# Side-chain changes at a nanobody–ferredoxin interface

An arginine projects from a strand of the target, offering a charged tip and a long aliphatic stem beside a patch of valines and leucines. The target is a Cyclobacteriaceae protein, the ferredoxin subunit of a nitrite reductase or ring-hydroxylating dioxygenase, and the binder is a 120-residue nanobody. All structures and binding effects described here are computed rather than measured.

Target sequence: MKEFTVGNSQDQVISLFPERVIKRVALGEKILGVMRVGMEFYAFENSCPHRGASLLQANINGQGEIICPLHQYRFDLKTGQVKAGYCRDLEVFPAILTEDGLKITVPDS

Starting nanobody: QVQLVESGGGVVQPGRSLRLSCAASGFLSDNDVMGWYRQAPGKQRELVASIYDAFFVINYADSVKGRFTISRDNSKNTMYLQMNSLKPEDTAVYYCAKRDVETPDRKTYWGQGTQVTVSS

Folding the sequences together gives this model.
Amino acid sequence: MKEFTVGNSQDQVISLFPERVIKRVALGEKILGVMRVGMEFYAFENSCPHRGASLLQANINGQGEIICPLHQYRFDLKTGQVKAGYCRDLEVFPAILTEDGLKITVPDS
Amino acid sequence: QVQLVESGGGVVQPGRSLRLSCAASGFLSDNDVMGWYRQAPGKQRELVASIYDAFFVINYADSVKGRFTISRDNSKNTMYLQMNSLKPEDTAVYYCAKRDVETPDRKTYWGQGTQVTVSS
């Protein structure tokens, strides 16, 4: 596991991630979708597990689920668990806001 | 086509400092990931440091952490590597690299390299 720090302070991180807007963030060899809801952050793989559609423009419903724009598969953003569709779970990554920035933990390989 | 030109290499004694520069043509985007790589004789090219300004992400190889500092000046289209407390094992050709995260092919562009030699 490798930890990356995004930004330099809480205020800067909040400005980098507008409420409910998915940003593409490159951390090492991975490109993640990262989104803020209030003071909570969600980091996830950028491609839908079903057929690899980009999740950058995906909608998030009132249940905290990301909806793949291609086939409307739904995944829980906290756990990655598939909620609608037949495929593997969405890979999600720990993302914790600290006074020194947003700490995101990514598998080494 | 992007071109990258490194400068600042040379021969120095252990414990001394060097500052490498990388000038980029057409480089104005915070969304580019810039980096320094090095390759010693008989070894594979390795990442030394990278900087991703759009999200303020800086990464260092463990072997250089605390001694080297990467920075960017986008107004000058230039990236720098300040190398302090140089050791003989830092001897290598140093390459500037640029990767555009926003394009699907995510092509990496390389400079020609600059030699750094640390010896007594």
């Amino acid at each position: 596991m490798k930890e990356f720090t995004v930004g330099n302070s809480q205020d800067q991180v909040i400005s980098l991630f507008p409420e409910r807007v998915i940003k593409r963030v490159a951390l090492g060899e991975k490109i993640l979708g990262v989104m803020r809801v209030g003071m909570e952050f969600y980091a996830f793989e950028n491609s839908c597990p079903h057929r690899g559609a980009s999740l950058l423009q995906a909608n998030i419903n009132g249940q905290g689920e990301i909806i793949c724009p291609l086939h409307q598969y739904r995944f829980d953003l906290k756990t990655g668990q598939v909620k609608a569709g037949y495929c593997r779970d969405l890979e999600v990554f720990p993302a914790i806001l600290t006074e020194d920035g947003l700490k995101i933990t990514v598998p080494d390989s | 086509q992007v071109q990258l030109v490194e400068s600042g290499g040379g021969v120095v004694q252990p414990g001394r400092s060097l500052r490498l520069s990388c000038a980029a043509s057409g480089f104005l985007s915070d969304n580019d990931v810039m980096g320094w790589y090095r390759q010693a004789p008989g070894k594979q090219r390795e990442l030394v440091a990278s900087i991703y300004d759009a999200f303020f992400v800086i990464n260092y190889a463990d072997s250089v952490k605390g001694r080297f500092t990467i920075s960017r000046d986008n107004s000058k289209n230039t990236m720098y590597l300040q190398m302090n407390s140089l050791k003989p094992e830092d001897t290598a050709v140093y390459y500037c690299a640029k990767r555009d995260v926003e394009t699907p092919d995510r092509k990496t562009y390389w400079g020609q390299g600059t030699q750094v030699t640390v010896s007594s």

Numbering is sequential along each chain and follows no antibody scheme. Each step modifies the parent, the best design so far, and is judged against it.

## V57G + V101A

After V57G + V101A, the binder is predicted to bind far more loosely. In the parent, Val57 of CDR2 rests against target Val6 and Leu27, while Val101 of CDR3 meets target Arg24, Ala26 and Ile31. The variant cannot be placed reliably. Lost hydrophobic surface is a plausible cause, though the two changes cannot be separated.

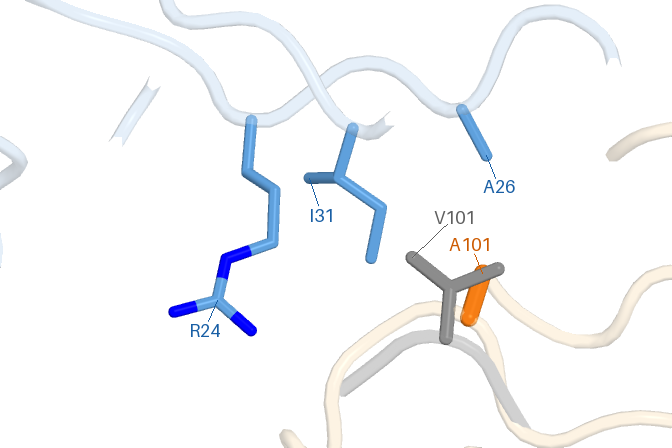
V101A overlaid on the parent's pose near target Arg24, Ala26 and Ile31, with the old side chain gray, the new one orange and target residues blue. Here and below, any dashes link polar atoms that lie close in one sampled model; only those that persist from model to model count as bonds in the text.

## F55I

Introducing F55I is predicted to lower binding sharply. Phe55 of CDR2 lies among target Val6, Leu16, Phe17, Lys23 and Val25, and its backbone hydrogen-bonds to that of target Gly7. Isoleucine yields no dependable complex, suggesting that this pocket needs the ring's reach and shape as well as hydrophobicity.

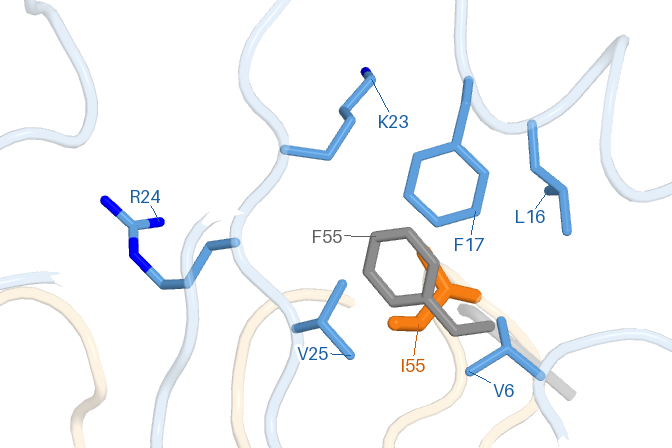
F55I among target Val6, Leu16, Phe17 and Val25.

## Y52W + V57F

The computed binding outlook for Y52W + V57F is strongly negative. In CDR2, Tyr52 covers target Val25 and Ala26, and Val57 meets target Val6 and Leu27. Enlarging both leaves the binder's position uncertain, perhaps through crowding at either site.

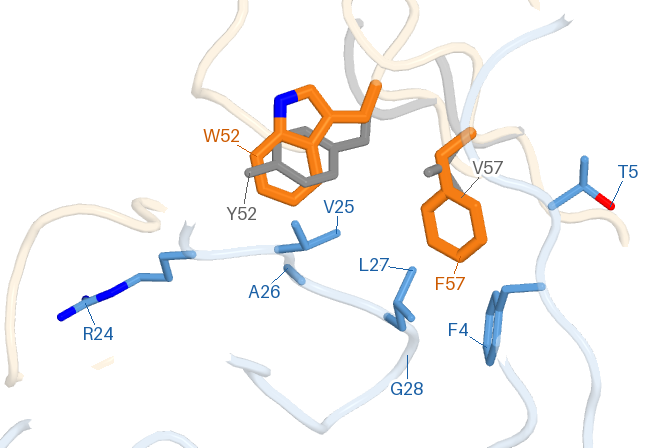
Y52W + V57F overlaid on the parent's pose near target Val25, Ala26 and Leu27.

## F55N

Given F55N, the variant is expected to fall far short of the parent. No convincing arrangement emerges. A small polar amide presumably fills the space between target Val6, Leu16 and Phe17 poorly and is costly to remove from water.

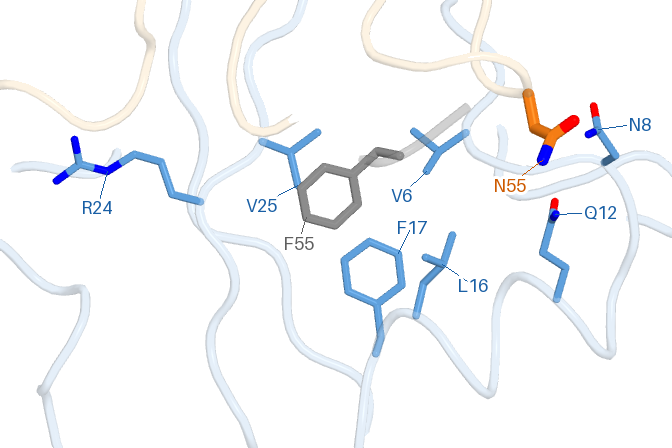
F55N overlaid on the parent's pose near target Val6, Leu16 and Phe17.

## T103F

With T103F introduced, predicted affinity rises, and the variant becomes the parent. Thr103 of CDR3 has no stable target contact, and phenylalanine only grazes target Arg24. That arginine, however, gains a backbone hydrogen bond with binder Glu102 and contact with binder Pro104. Binder Arg99 loses its salt bridge to target Glu29, and binder Arg106 leaves target Ile31. The benefit may come from repositioning the loop.

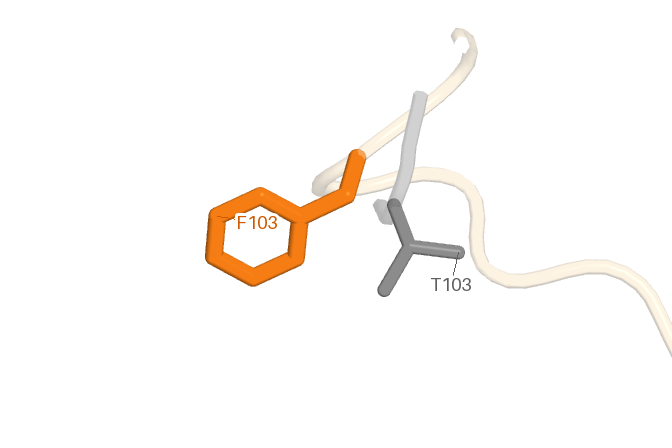
T103F, with no target residue close enough to be drawn.

## R99E

Taken alone, the R99E variant is expected to bind about as tightly as the parent. Arg99 of CDR3 hydrogen-bonds to the backbone of target Gly28 and leans against target Glu29; glutamate does neither. Among other shifts, binder Arg106 now bonds to the backbone of both, which may compensate. The change is not kept.

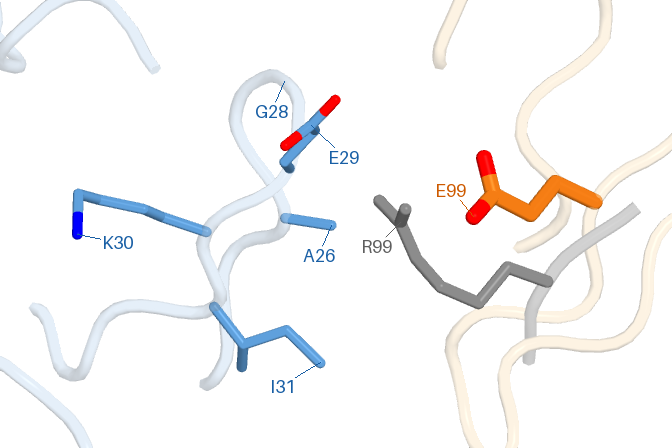
R99E near target Gly28, Glu29 and Ile31.

## R99V + V101Y

After R99V + V101Y, the binder is predicted to bind more loosely. Binder Val99 loses touch with the target, while Tyr101 keeps the backbone bond to target Arg24 and adds a hydrogen bond to target Gly28. Binder Tyr52, Glu102 and Pro104 all lose interactions with the arginine, which may outweigh that gain.

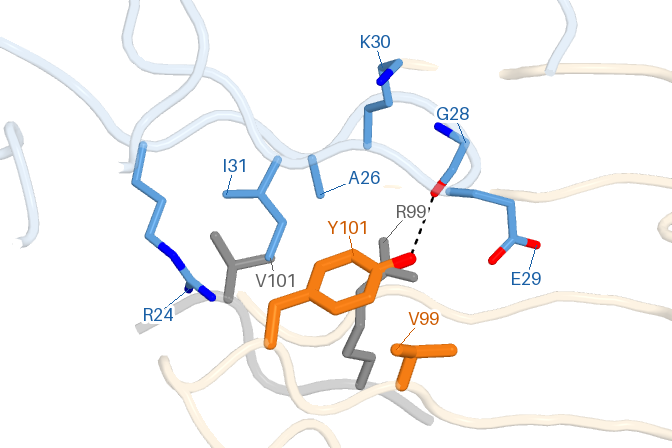
R99V + V101Y near target Arg24, Ala26, Gly28 and Ile31.

## L28I + R99K

Introducing L28I + R99K is predicted to raise binding, and both changes are carried forward. Binder position 28, in CDR1, has no lasting contact before or after. Lys99 gives up the arginine's interactions and just brushes target Ile31, while framework Leu47 gains contact with target Glu29. The binder may settle better against this target loop, but neither change can be credited alone.

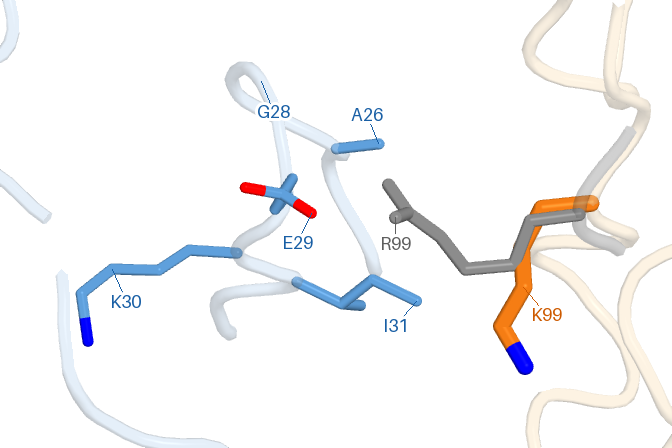
R99K near target Gly28, Glu29 and Ile31.

## V33I + F55V

For V33I + F55V, the predicted outlook is much poorer binding. Val33 of CDR1 lies at the fringe of target Ala26, whereas Phe55 fills the hydrophobic pocket. The variant has no reliable placement. Earlier replacements of Phe55 suggest that losing the ring would suffice, leaving the effect of Ile33 unknown.

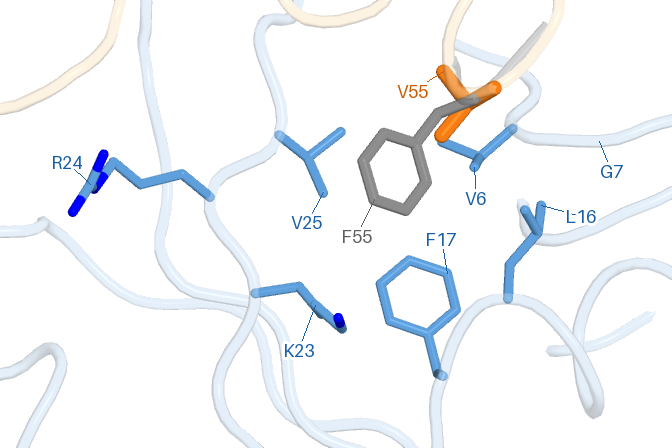
F55V overlaid on the parent's pose near target Val6, Leu16, Phe17 and Val25.

## V101W

Given V101W, binding is expected to fall far below the parent's. Tryptophan contacts target Arg24, Ala26 and Ile31 but lacks valine's backbone bond to the arginine. Binder Leu47 leaves target Gly28 and Glu29, and binder Lys99 forms a salt bridge with the latter. The bulky indole may shift the whole interface.

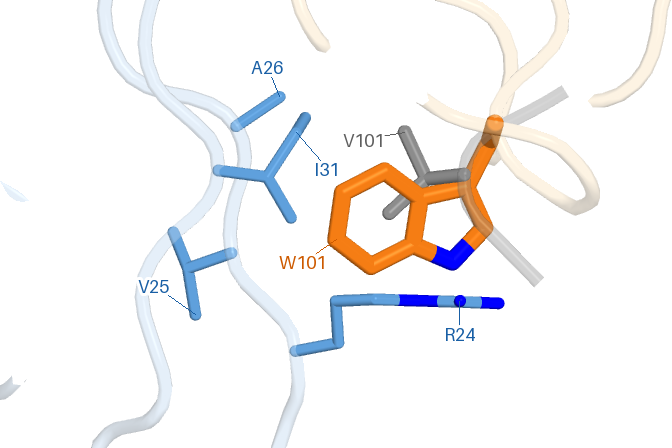
V101W against target Arg24, Ala26 and Ile31.

## P104E

With P104E introduced, modelled affinity falls. Pro104 of CDR3 rests against target Arg24, which glutamate scarcely reaches despite its complementary charge. Binder Lys99 again pairs with target Glu29 as binder Leu47 disengages. Proline's rigid ring may serve this loop better than a flexible acid.

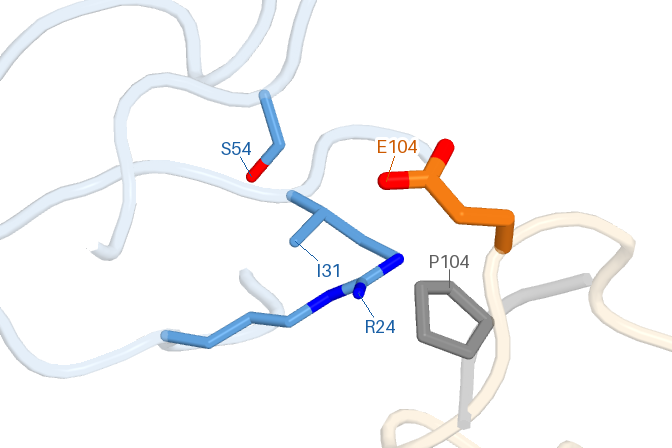
P104E near target Arg24, Ile31 and Ser54.

## K99T + V101A

The K99T + V101A variant is predicted to bind much less tightly than the parent. Binder Thr99 makes no persistent contact, and Ala101 only skims target Arg24 and Ala26, losing the backbone bond and the contact with target Ile31. Alanine may be too small, although its effect is not isolated.

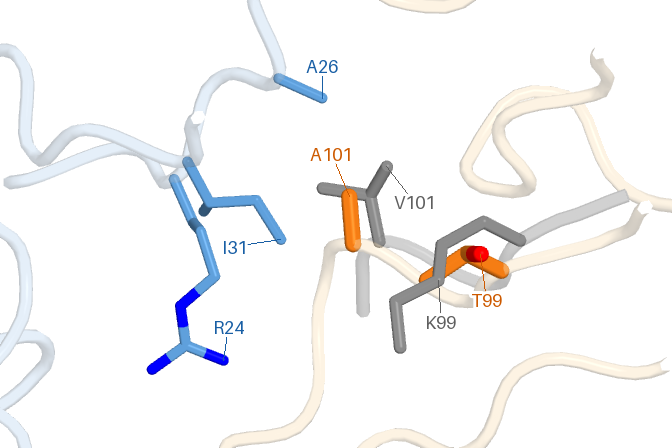
K99T + V101A near target Arg24, Ala26 and Ile31.

## F103T

After F103T, the binder is expected to bind more loosely. Restoring threonine removes a slight contact with target Arg24, which also loses its packing with binder Val101 and comes near the like charge of binder Arg106. Framework Leu47 disengages too, supporting an indirect role for the phenylalanine.

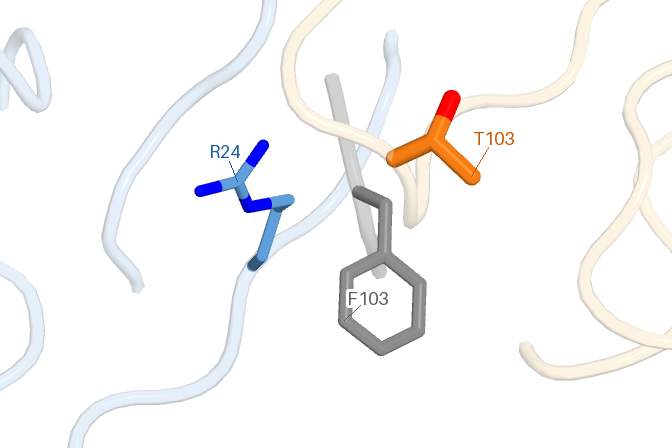
F103T near target Arg24.

## R106G

Introducing R106G is predicted to leave binding intact. Neither residue at this CDR3 position holds a consistent target contact, which probably explains the tolerance. Binder Lys65 approaches target Lys2 without evident cost, and the parent is retained.

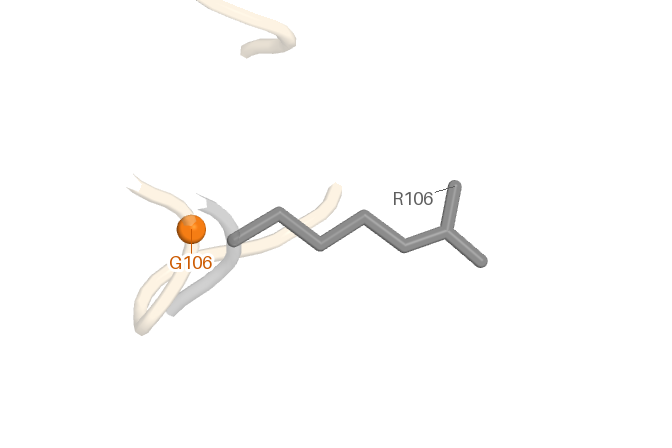
R106G, with no target residue near enough to be shown.

## S50Y + E102L

The modelled binding outlook for S50Y + E102L is very unfavorable. Ser50 of CDR2 lightly meets target Gly28, and Glu102 of CDR3 makes a backbone bond to target Arg24. The variant gives no trustworthy complex. Tyrosine may crowd the target's loop, or leucine may disturb CDR3.

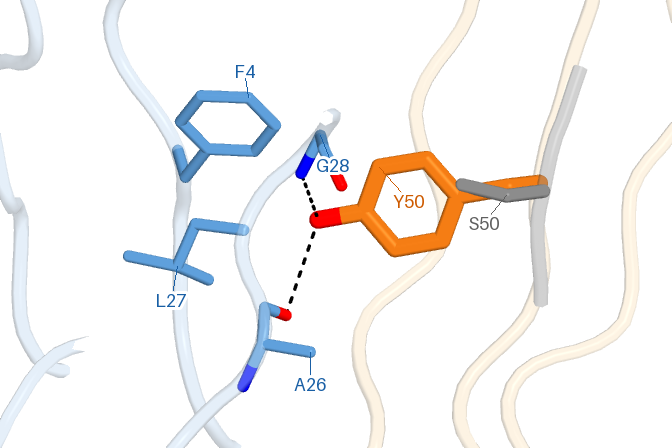
S50Y near target Phe4, Ala26, Leu27 and Gly28.

## F55I + E102Y

Given F55I + E102Y, the variant is expected to trail the parent by a wide margin. The changes affect the pocket-filling ring and a backbone partner of target Arg24, and no binding mode is well defined. Since F55I alone is predicted to be severely damaging in the starting design, this says little about Tyr102.

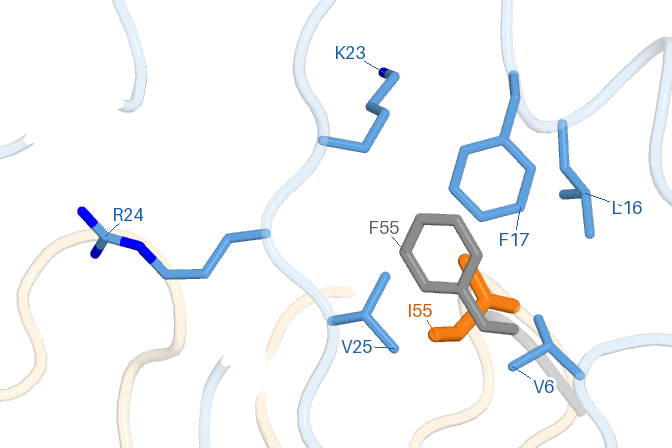
F55I near target Val6, Leu16, Phe17 and Lys23.

## F103S

With F103S introduced, computed affinity falls. Serine makes no stable contact, binder Glu102 loses its bond to target Arg24, and binder Leu47 leaves target Gly28 and Glu29. Like threonine, this small polar residue seems less able to support the parent's loop arrangement.

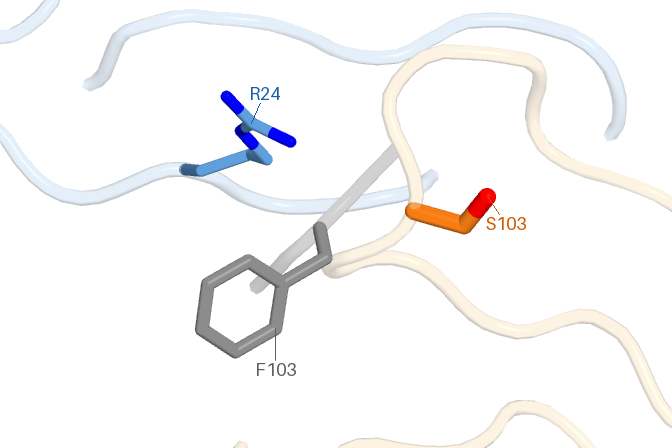
F103S near target Arg24.

## Y52F

Taken alone, the Y52F variant is predicted to bind more tightly than the parent, and the change is kept. The CDR2 ring still covers target Val25 and Ala26 but loses its hydrogen bond to the backbone of target Arg24. Binder Val33 now sits against target Ala26. The hydroxyl may cost more to bury than its bond repays.

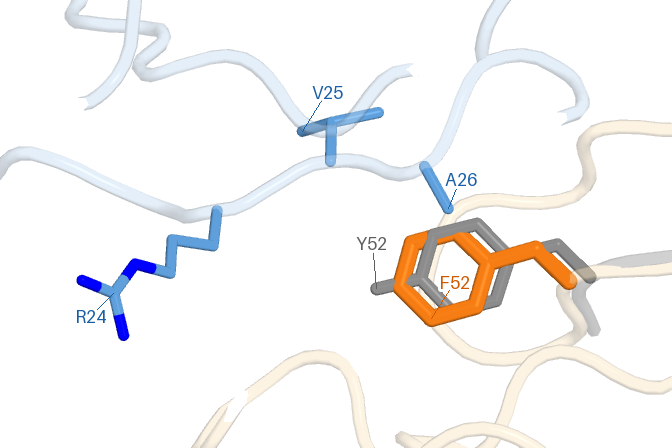
Y52F against target Arg24, Val25 and Ala26.

## L28I + Y52F + R99K + T103F

The best design overall carries these four changes and is predicted to bind far better than the start, with a confidently modelled interface.

Final nanobody: QVQLVESGGGVVQPGRSLRLSCAASGFISDNDVMGWYRQAPGKQRELVASIFDAFFVINYADSVKGRFTISRDNSKNTMYLQMNSLKPEDTAVYYCAKKDVEFPDRKTYWGQGTQVTVSS

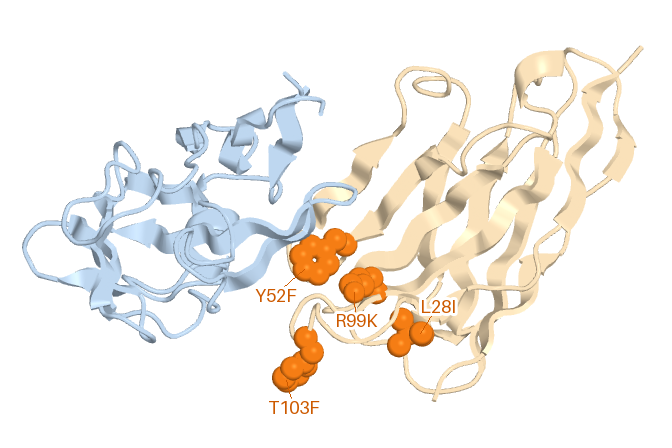
The whole final complex, with the target pale blue, the binder pale orange and side chains that differ from the start as orange spheres.

The predictions favor a hydrophobic CDR2: Phe55 in the pocket around target Val6, Leu16 and Phe17, and Phe52 over target Val25 and Ala26. Binder Phe56 and Val57 extend this surface, while framework Tyr37 and Leu47 meet target Glu29, though none of these is varied alone. In CDR3, they favor medium-sized Val101 against target Arg24 and Ile31, with Glu102 and Pro104 engaging the arginine and aromatic Phe103 between them. Binder positions 99 and 106 appear more permissive.

The predictions disfavor aliphatic or small polar replacements for binder Phe55, tryptophan at 101, small polar residues at 103 and glutamate at 104. A salt bridge from binder Lys99 to target Glu29 is a poor guide, since it recurs in variants that lose the Leu47 contacts and are predicted to be weaker. Close nonpolar fit appears to matter more to this target than added charge pairs.